Binding a PIN-family toxin with an antibody Fv, one step at a time

The target is a putative toxin-antitoxin system toxin component of the PIN family, from Chloroflexota.
Target sequence: MRIVLDTNVLVSALVAAKSAPAQILARCHSGELELVASPDSLAELRRVLHYPHIRKRLTYSDEQIEGYVAYLEQTAVLLTPTITVQAVPGDPDDDLFVALALEAQAPYLVSGDKHLLSVGHYAGVTILKPAAFLQLWQTLHPEPE
Starting antibody, heavy chain (HC) and light chain (LC), each numbered sequentially: VH: QVQLQQSDAELVKPGASVKISCKASGYTFTERSMHWVKQKPEQGLEWIGYIRPGSGRTKYNEKFKGKATLTADKSSSTAYMQLNSLTSEDSAVYFCKMASGDYWGQGTTLTVSS VL: DIVMTQSQKFMSTSLGNRVSVTCKASQNVGEFLAWFQQKPGQSPKTLIYSASYRASGVPDRFTGSGSGTDFTLTINNVQSEDLAEYFCQQLFSSSPTFGGGTKLEIK

Predicted structure:
């Protein structure tokens, strides 16, 4: 199953081990979920990880932060969207995540952003919080006893 | 089903070159990185590098720069690793691996012998 | 490069016992560590992703623990089919390096 994670979900996955974002990313590593990204979305992630208010919450060196971006780059399904959408009227900059999900045929876009979440659903893409997605995933894929 | 089928074992002389293939099926070849791993029985596993078949972009472990060259043929969904200037230190099993998930080729044994 | 060290090259145990395979990273790798099992003549098989997540189809007697620099693969109730070599790999750098391996023998 393909998914798109917004920039803040990928940041949260690095900042807070064992969080819902971190658990989702682990399942991307296993191949149970297929993370979809673009060169532009990874460049945004690299930039955001160096913002002073984010950087001070990280226990990693600059080399290790670059390693995280390299890990995502080498493991993700990388696409450059050709689709253009006007899906997020409150924040058009988030249209790129919806466009990426449509290009990849990813049924889910995971975000904590209120503008994306208020859209809820767009053209076959369901937009939900990390905890809600993880709960849905566990319902669809229950762990054997 | 994701499948990675590697070329047959090779017996070659020192100083020669060899090209090992890895044919991919069951996924979109150009969307994912292909990794190569070396295994010697007494020395464990070594990461060689990866290629992104869509762009041809490569990344190498510094130890293997000049030794290994990674290429891909999009039309046949096949990744290649060429090893140059072979010595007995290059005798090993070589694996291709899709970047994510648990998808390995079966391995290709290379024996460099005079 | 991040050096991954498995100080135990060989381990021997009996059926039903508990064993722990250790892996140490030269730098903090967070939880970006995988464990592999390799049986003779076979390709490696992933046991554990992200330090502690069992791969699909892996028995629950395999558990992974640790973060940062110190990691452990624990095999409870060892079975005859667990005769294999076990490797760790870090995925938190541009050069995802492996540990040297630990061969488990069952007597």
């Amino acid at each position: 199953m393909r998914i798109v994670l917004d920039t803040n979900v990928l940041v949260s996955a690095l900042v807070a081990a064992k969080s819902a974002p971190a658990q989702i990313l682990a399942r991307c590593h296993s191949g149970e979920l297929e993370l979809v990204a673009s060169p532009d979305s990874l460049a945004e992630l690299r930039r955001v990880l160096h913002y002073p208010h984010i950087r001070k919450r990280l226990t990693y060196s600059d080399e290790q932060i670059e390693g995280y971006v390299a890990y995502l780059e080498q493991t993700a399904v990388l696409l450059t969207p050709t689709i253009t959408v006007q899906a997020v009227p409150g924040d058009p900059d988030d249209d790129l995540f919806v466009a990426l999900a449509l290009e990849a045929q990813a049924p889910y876009l995971v975000s904590g952003d209120k503008h994306l979440l208020s859209v809820g659903h767009y053209a076959g893409v369901t937009i939900l919080k990390p905890a809600a997605f993880l709960q849905l995933w566990q319902t669809l894929h229950p762990e054997p006893e | 089903q994701v499948q990675l089928q590697q070329s047959d074992a090779e017996l070659v002389k020192p100083g020669a070159s060899v090209k090992i293939s890895c044919k991919a099926s069951g996924y979109t070849f150009t969307e994912r990185s292909m990794h190569w791993v070396k295994q010697k029985p007494e020395q464990g596993l070594e990461w060689i590098g990866y290629i992104r078949p869509g762009s041809g972009r490569t990344k190498y472990n510094e130890k293997f720069k000049g030794k290994a060259t990674l290429t891909a043929d999009k039309s046949s969904s096949t990744a290649y690793m060429q090893l140059n200037s072979l010595t007995s230190e290059d005798s090993a099993v070589y694996f291709c691996k899709m970047a994510s998930g648990d998808y390995w080729g079966q391995g290709t044994t290379l024996t460099v012998s005079s | 490069d991040i050096v991954m060290t498995q100080s135990q090259k060989f381990m021997s145990t009996s059926l039903g016992n508990r064993v722990s395979v250790t892996c140490k990273a030269s730098q903090n790798v967070g939880e970006f560590l995988a464990w592999f099992q390799q049986k003779p003549g076979q390709s490696p098989k992933t046991l554990i992703y992200s330090a502690s997540y069992r791969a699909s189809g892996v028995p629950d007697r395999f558990t992974g623990s640790g973060s940062g620099t110190d990691f452990t693969l624990t095999i409870n109730n060892v079975q005859s089919e667990d005769l294999a070599e076990y490797f760790c790999q870090q995925l938190f750098s541009s050069s995802p390096t492996f540990g040297g391996g630990t061969k488990l023998e069952i007597k």
All structures and binding effects described here are computed predictions; nothing was measured.

1. Does the HC R32F + LC Y49F + LC Y53I variant represent a predicted improvement in binding to the target? In the starting design, the first parent, HC R32 (CDR-H1) forms a salt bridge with target E34, although it also lies near the like-charged target R2. LC Y49 (framework) packs on target H29 and S30, and LC Y53 (CDR-L2) packs on target A26. No, a predicted regression, so the parent stays as it is. HC F32 still packs on target E34, and now on V77, but has no charge to pair with E34. LC F49 keeps its packing, while LC I53 makes only slight contact with A26. The lost charge pair may contribute, though the three substitutions are not separated.

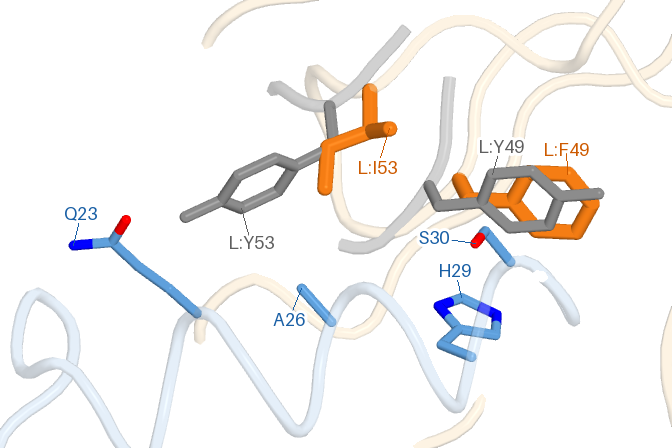
LC Y49F and LC Y53I near target Q23, A26, H29 and S30, with the old side chains gray, the new ones orange and the target's residues blue. Throughout, dashed lines are the polar contacts of just the one model drawn; only those that persist from model to model count as bonds in the text.

2. Does LC E31Y + LC F92L make this binder stickier to the target, by prediction? LC E31 (CDR-L1) forms a salt bridge with target K18. LC F92 (CDR-L3) packs on target L14, Y60, Q64 and Y68. Yes, predicted stickier, and both substitutions carry forward into the new parent. LC Y31 hydrogen-bonds to the backbone of target A13 and packs on A13, A17 and A22. LC L92 keeps Y60, Q64 and Y68 but gives up L14. An aromatic residue probably suits the alanine-rich patch better than a charged one, but the pair was tested together, so neither change earns the credit alone.

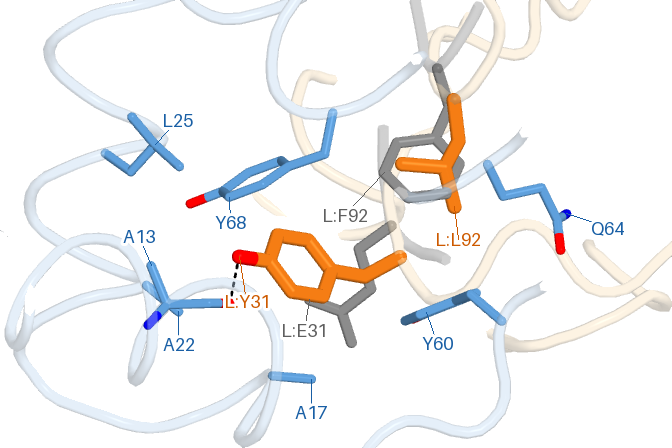
LC F92L and LC E31Y beside target A13, A17, A22, L25, Y60, Q64 and Y68.

3. Should I prioritize HC R52D + LC L91V + LC L92F when choosing which binders to make, going by the predictions? In the parent, HC R52 (CDR-H2) hydrogen-bonds to the backbone of target E73 and A76 and packs on L78. LC L91 (CDR-L3) packs on target Y71, and its neighbor LC L92 on Y60, Q64 and Y68. No, deprioritize it; predicted binding falls, and the parent is unchanged. HC D52 makes almost no contact with L78 and loses both hydrogen bonds. LC V91 still packs on Y71, and LC F92 regains L14. The likeliest weak point is HC D52, which is too short to replace the arginine's contacts, but this remains an inference from a combined step.

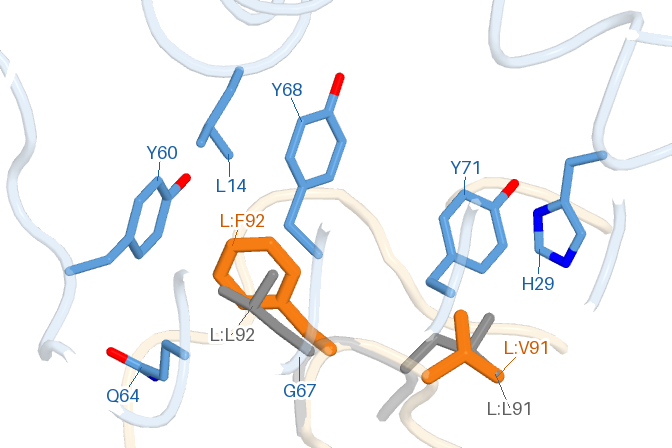
LC L92F and LC L91V with target L14, H29, Y60, Q64, G67, Y68 and Y71.

4. Is it true that HC H35E + HC R52M + LC Y53H would leave predicted binding to the target unaffected? HC H35 (CDR-H1) packs on target Q74, and HC R52 makes the contacts described in step 3. LC Y53 now packs on target A26 and R27 and hydrogen-bonds to E32. No, binding is predicted to rise, and all three substitutions carry forward into the new parent. HC M52 packs on target E73 and L78 without the arginine's hydrogen bonds, and LC H53 keeps every contact of LC Y53. Methionine's apolar side chain plausibly suits L78. HC E35 has little contact with Q74, so the contacts do not explain what it contributes.

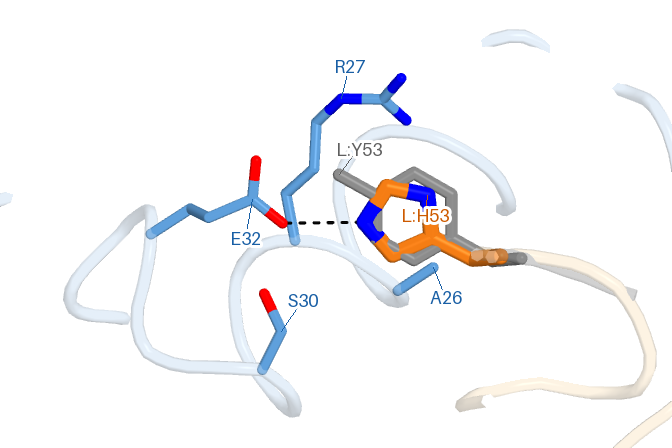
LC Y53H near target A26, R27, S30 and E32.

5. How would you characterise the predicted impact of HC E31R + LC H53Y on the bound state? HC E31 (CDR-H1) forms a salt bridge with target R2, packs on V77 and L79, and shares a backbone-to-backbone hydrogen bond with L78. LC H53 packs on target A26 and R27 and hydrogen-bonds to E32. The bound state is predicted to be essentially unaltered, and the parent stays. HC R31 places a like charge near R2 and loses the L78 bond, yet still packs on V77 and L79. LC Y53 keeps the histidine's contacts and also packs on E32. The retained packing may offset the lost charge pair.

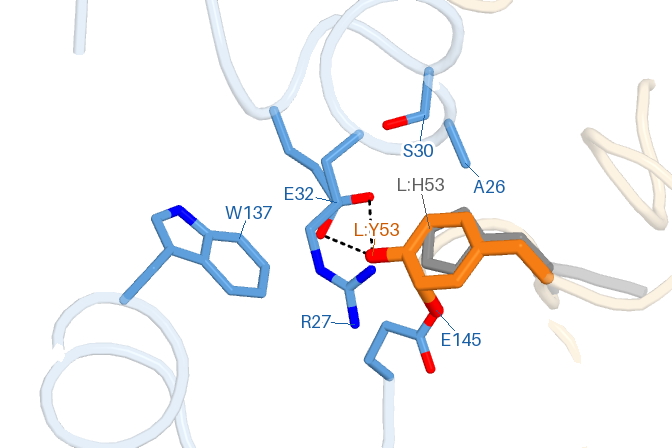
LC H53Y with target A26, R27, S30, E32, W137 and E145.

6. Does the HC Y50F + LC S94T variant represent a predicted improvement in binding to the target? HC Y50 (CDR-H2) hydrogen-bonds to target E73 and packs on E73 and Q74. LC S94 (CDR-L3) hydrogen-bonds to target E63 and packs on it. No; predicted binding is neither better nor worse, and the parent stays. HC F50 packs on Q74 alone. LC T94 keeps its hydrogen bonding to E63 and adds packing on E66, as might be expected when one hydroxyl side chain replaces another. Elsewhere HC R57 now packs on E73, which may help cover the loss at HC 50.

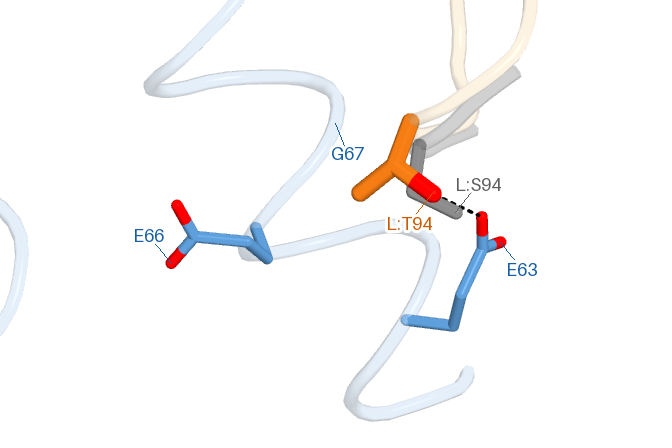
LC S94T beside target E63, E66 and G67.

7. Does HC E31M + LC N28S + LC L92S make this binder stickier to the target, by prediction? HC E31 has the contacts given in step 5. LC N28 (CDR-L1) hydrogen-bonds to target T59, packs on Y60, and makes a backbone hydrogen bond to Q64. LC L92 packs on target Y60, Q64 and Y68. No, predicted less sticky, and the parent stays. HC M31 packs on R2 and V77 but has no salt bridge. LC S28 retains only the backbone bond to Q64. LC S92 gains a hydrogen bond to Q64 but no longer packs on the two tyrosines, and a small polar side chain is probably a poor substitute for leucine there.

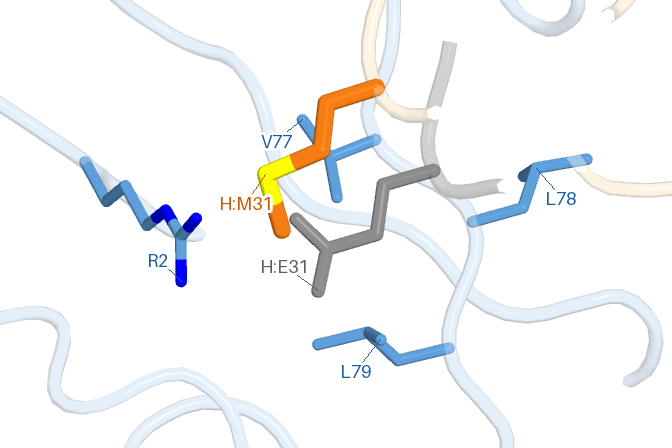
HC E31M near target R2, V77, L78 and L79.

8. Should I prioritize LC Y31R + LC S50R + LC L92T when choosing which binders to make, going by the predictions? LC Y31 hydrogen-bonds to the backbone of target A13 and packs on A13, A17 and A22. LC S50 (CDR-L2) packs on target A26, and LC L92 covers Y60, Q64 and Y68. No, deprioritize it; predicted binding falls sharply, and the parent stays. The model gives no reliable placement for the altered complex, so there are no new contacts to interpret. Arginines facing alanine-lined surface are a plausible cause, but the step cannot say which substitution does the harm.

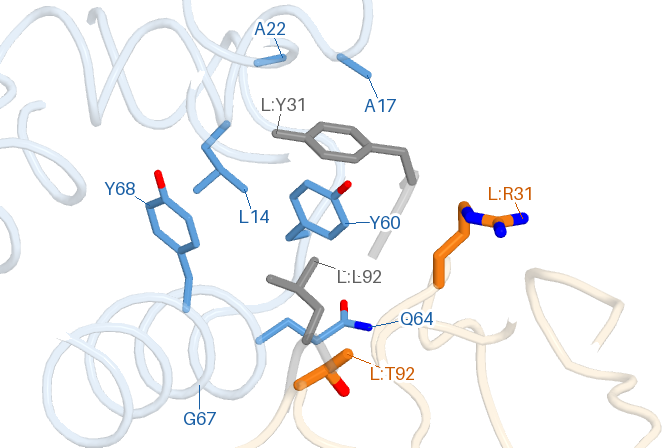
LC L92T and LC Y31R with target L14, A17, A22, Y60, Q64, G67 and Y68.

9. Is it true that HC A99P + LC V29P + LC S94G would leave predicted binding to the target unaffected? HC A99 (CDR-H3) packs on target Q74. LC V29 (CDR-L1) only grazes target Y60 and Q64, and LC S94 hydrogen-bonds to E63 and packs on it. Yes, essentially unaffected by prediction, and the parent stays. HC P99 still packs on Q74 and gains a backbone hydrogen bond to target H29. LC P29 grazes the same two residues. LC G94, with no side chain to offer, loses the E63 bond, which suggests that this bond is dispensable or offset here.

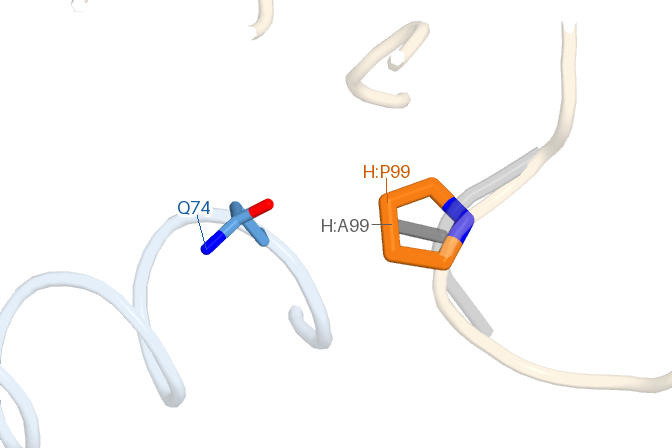
HC A99P beside target Q74.

10. How would you characterise the predicted impact of HC S33D + LC Y31A + LC L92V on the bound state? HC S33 (CDR-H1) hydrogen-bonds to the backbone of target E73 and packs on Q74. LC Y31 and LC L92 have the contacts given in step 8. The bound state is predicted to be strongly destabilised, and the parent stays. Again the modelled arrangement is too uncertain to read contacts from. Placing the negative HC D33 near the negative E73 may be unfavorable, but the two light-chain substitutions also shrink side chains, and the blame cannot be divided.

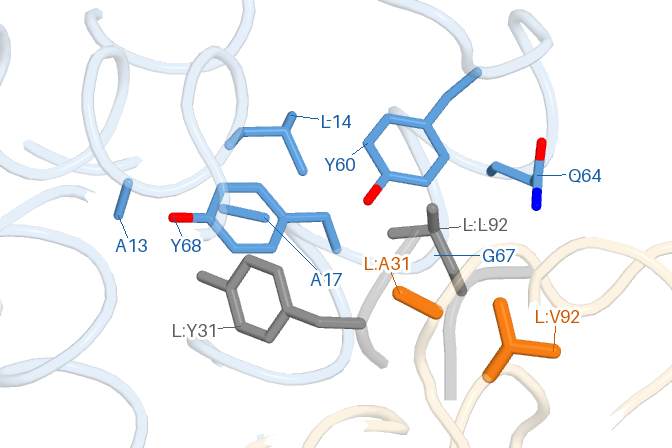
LC Y31A and LC L92V near target A13, L14, A17, Y60, Q64, G67 and Y68.

11. Does the LC L92W + LC S93Q + LC S94R variant represent a predicted improvement in binding to the target? All three positions are in CDR-L3. LC L92 packs on target Y60, Q64 and Y68, LC S93 lies at the edge of E63, Q64 and G67, and LC S94 hydrogen-bonds to E63. No, a large predicted regression, and the parent stays. LC W92 reaches L14 but loses Y68, while LC Q93 and LC R94 make only marginal contact with G67. Three larger side chains in a row may simply be too bulky for this stretch.

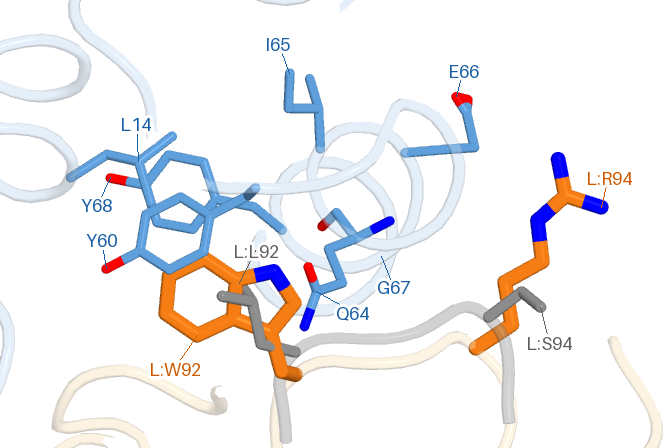
LC L92W and LC S94R with target L14, Y60, Q64, I65, E66, G67 and Y68.

12. Does HC G101N + LC V29G + LC H53W make this binder stickier to the target, by prediction? HC G101 (CDR-H3) shares a backbone-to-backbone hydrogen bond with target H29. LC V29 grazes Y60 and Q64, and LC H53 packs on A26 and R27 and hydrogen-bonds to E32. No, predicted less sticky, and the parent stays. HC N101 loses the H29 bond and has only light contact with S30 and G31. LC G29 changes little. LC W53 packs on Q23, A26 and R27 but no longer bonds to E32. Those two lost hydrogen bonds may account for the drop.

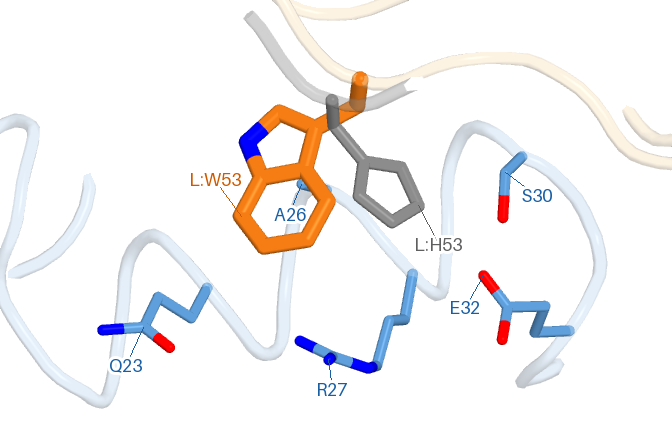
LC H53W beside target Q23, A26, R27, S30 and E32.

13. Should I prioritize HC Y50L + LC Y31L + LC H53F when choosing which binders to make, going by the predictions? HC Y50 hydrogen-bonds to target E73, LC Y31 to the backbone of A13, and LC H53 to E32; each also packs on the target. No, deprioritize it; predicted binding falls sharply, and the parent stays. HC L50 packs only on Q74, LC L31 only on A17, and LC F53 on A26 and R27. All three replacements are apolar and cannot make the lost hydrogen bonds, which together may be costly.

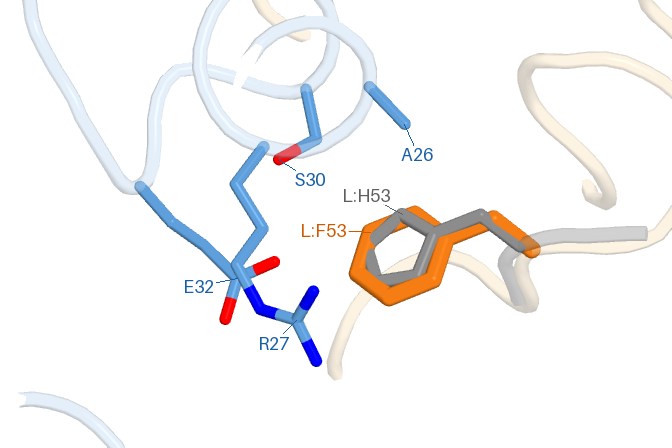
LC H53F near target A26, R27, S30 and E32.

14. Is it true that LC G30F + LC Y31F + LC S50P would leave predicted binding to the target unaffected? LC G30 (CDR-L1) only skims target Y60, LC Y31 bonds to the backbone of A13 and packs on A13, A17 and A22, and LC S50 packs on A26. No, binding is predicted to drop sharply, and the parent stays. LC F30 packs on T59 and Y60, LC P50 keeps A26, and LC F31 shifts to L14, A16 and A17. Without its hydroxyl, LC F31 cannot make the bond to A13, a plausible part of the loss.

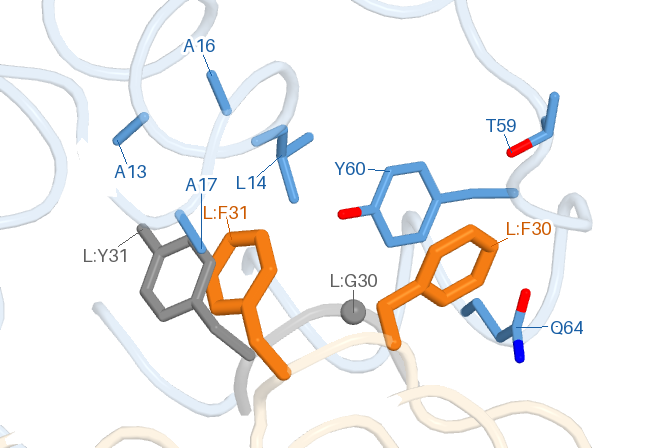
LC Y31F and LC G30F with target A13, L14, A16, A17, T59, Y60 and Q64.

The best design overall is the parent formed in step 4, predicted to bind far better than the starting antibody. It carries HC H35E + HC R52M + LC E31Y + LC Y53H + LC F92L.
Best design: VH: QVQLQQSDAELVKPGASVKISCKASGYTFTERSMEWVKQKPEQGLEWIGYIMPGSGRTKYNEKFKGKATLTADKSSSTAYMQLNSLTSEDSAVYFCKMASGDYWGQGTTLTVSS VL: DIVMTQSQKFMSTSLGNRVSVTCKASQNVGYFLAWFQQKPGQSPKTLIYSASHRASGVPDRFTGSGSGTDFTLTINNVQSEDLAEYFCQQLLSSSPTFGGGTKLEIK

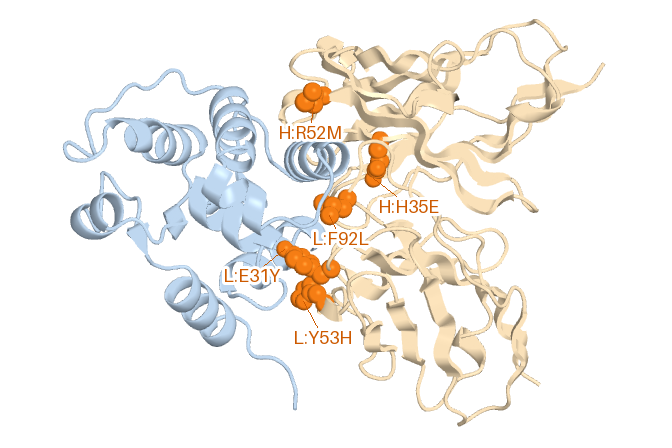
The whole complex of the best design, with the target pale blue, the binder pale orange and the side chains that differ from the start shown as orange spheres.

What does this target want from a binder? The predictions favor a light chain that covers the alanine-rich surface and the nearby tyrosines. At LC 31 they favor tyrosine, which packs on A13, A17 and A22 and bonds to the A13 backbone; arginine, alanine, leucine and phenylalanine all appear in steps that fall sharply. At LC 92 they favor leucine against Y60, Q64 and Y68, while serine, threonine, valine, tryptophan and a return to phenylalanine all appear in losing steps. At LC 53 they favor histidine or tyrosine, aromatic side chains that also bond to E32; isoleucine, tryptophan and phenylalanine accompany losses.

On the heavy chain, the predictions favor methionine at HC 52, packing on E73 and L78, over a short acidic residue. They also favor keeping arginine at HC 32 to pair with E34, serine at HC 33 and glycine at HC 101. HC 31 is less clear: arginine is tolerated, but methionine appears in a losing step. HC 50 accepts phenylalanine, whereas leucine appears in a steep loss. LC 94 accepts threonine or glycine, but arginine comes with a steep loss.

The predictions advise against adding charge beside the alanines, acid near E73, or extra bulk along CDR-L3. Because every step combines substitutions, these are leanings for each position, not isolated effects.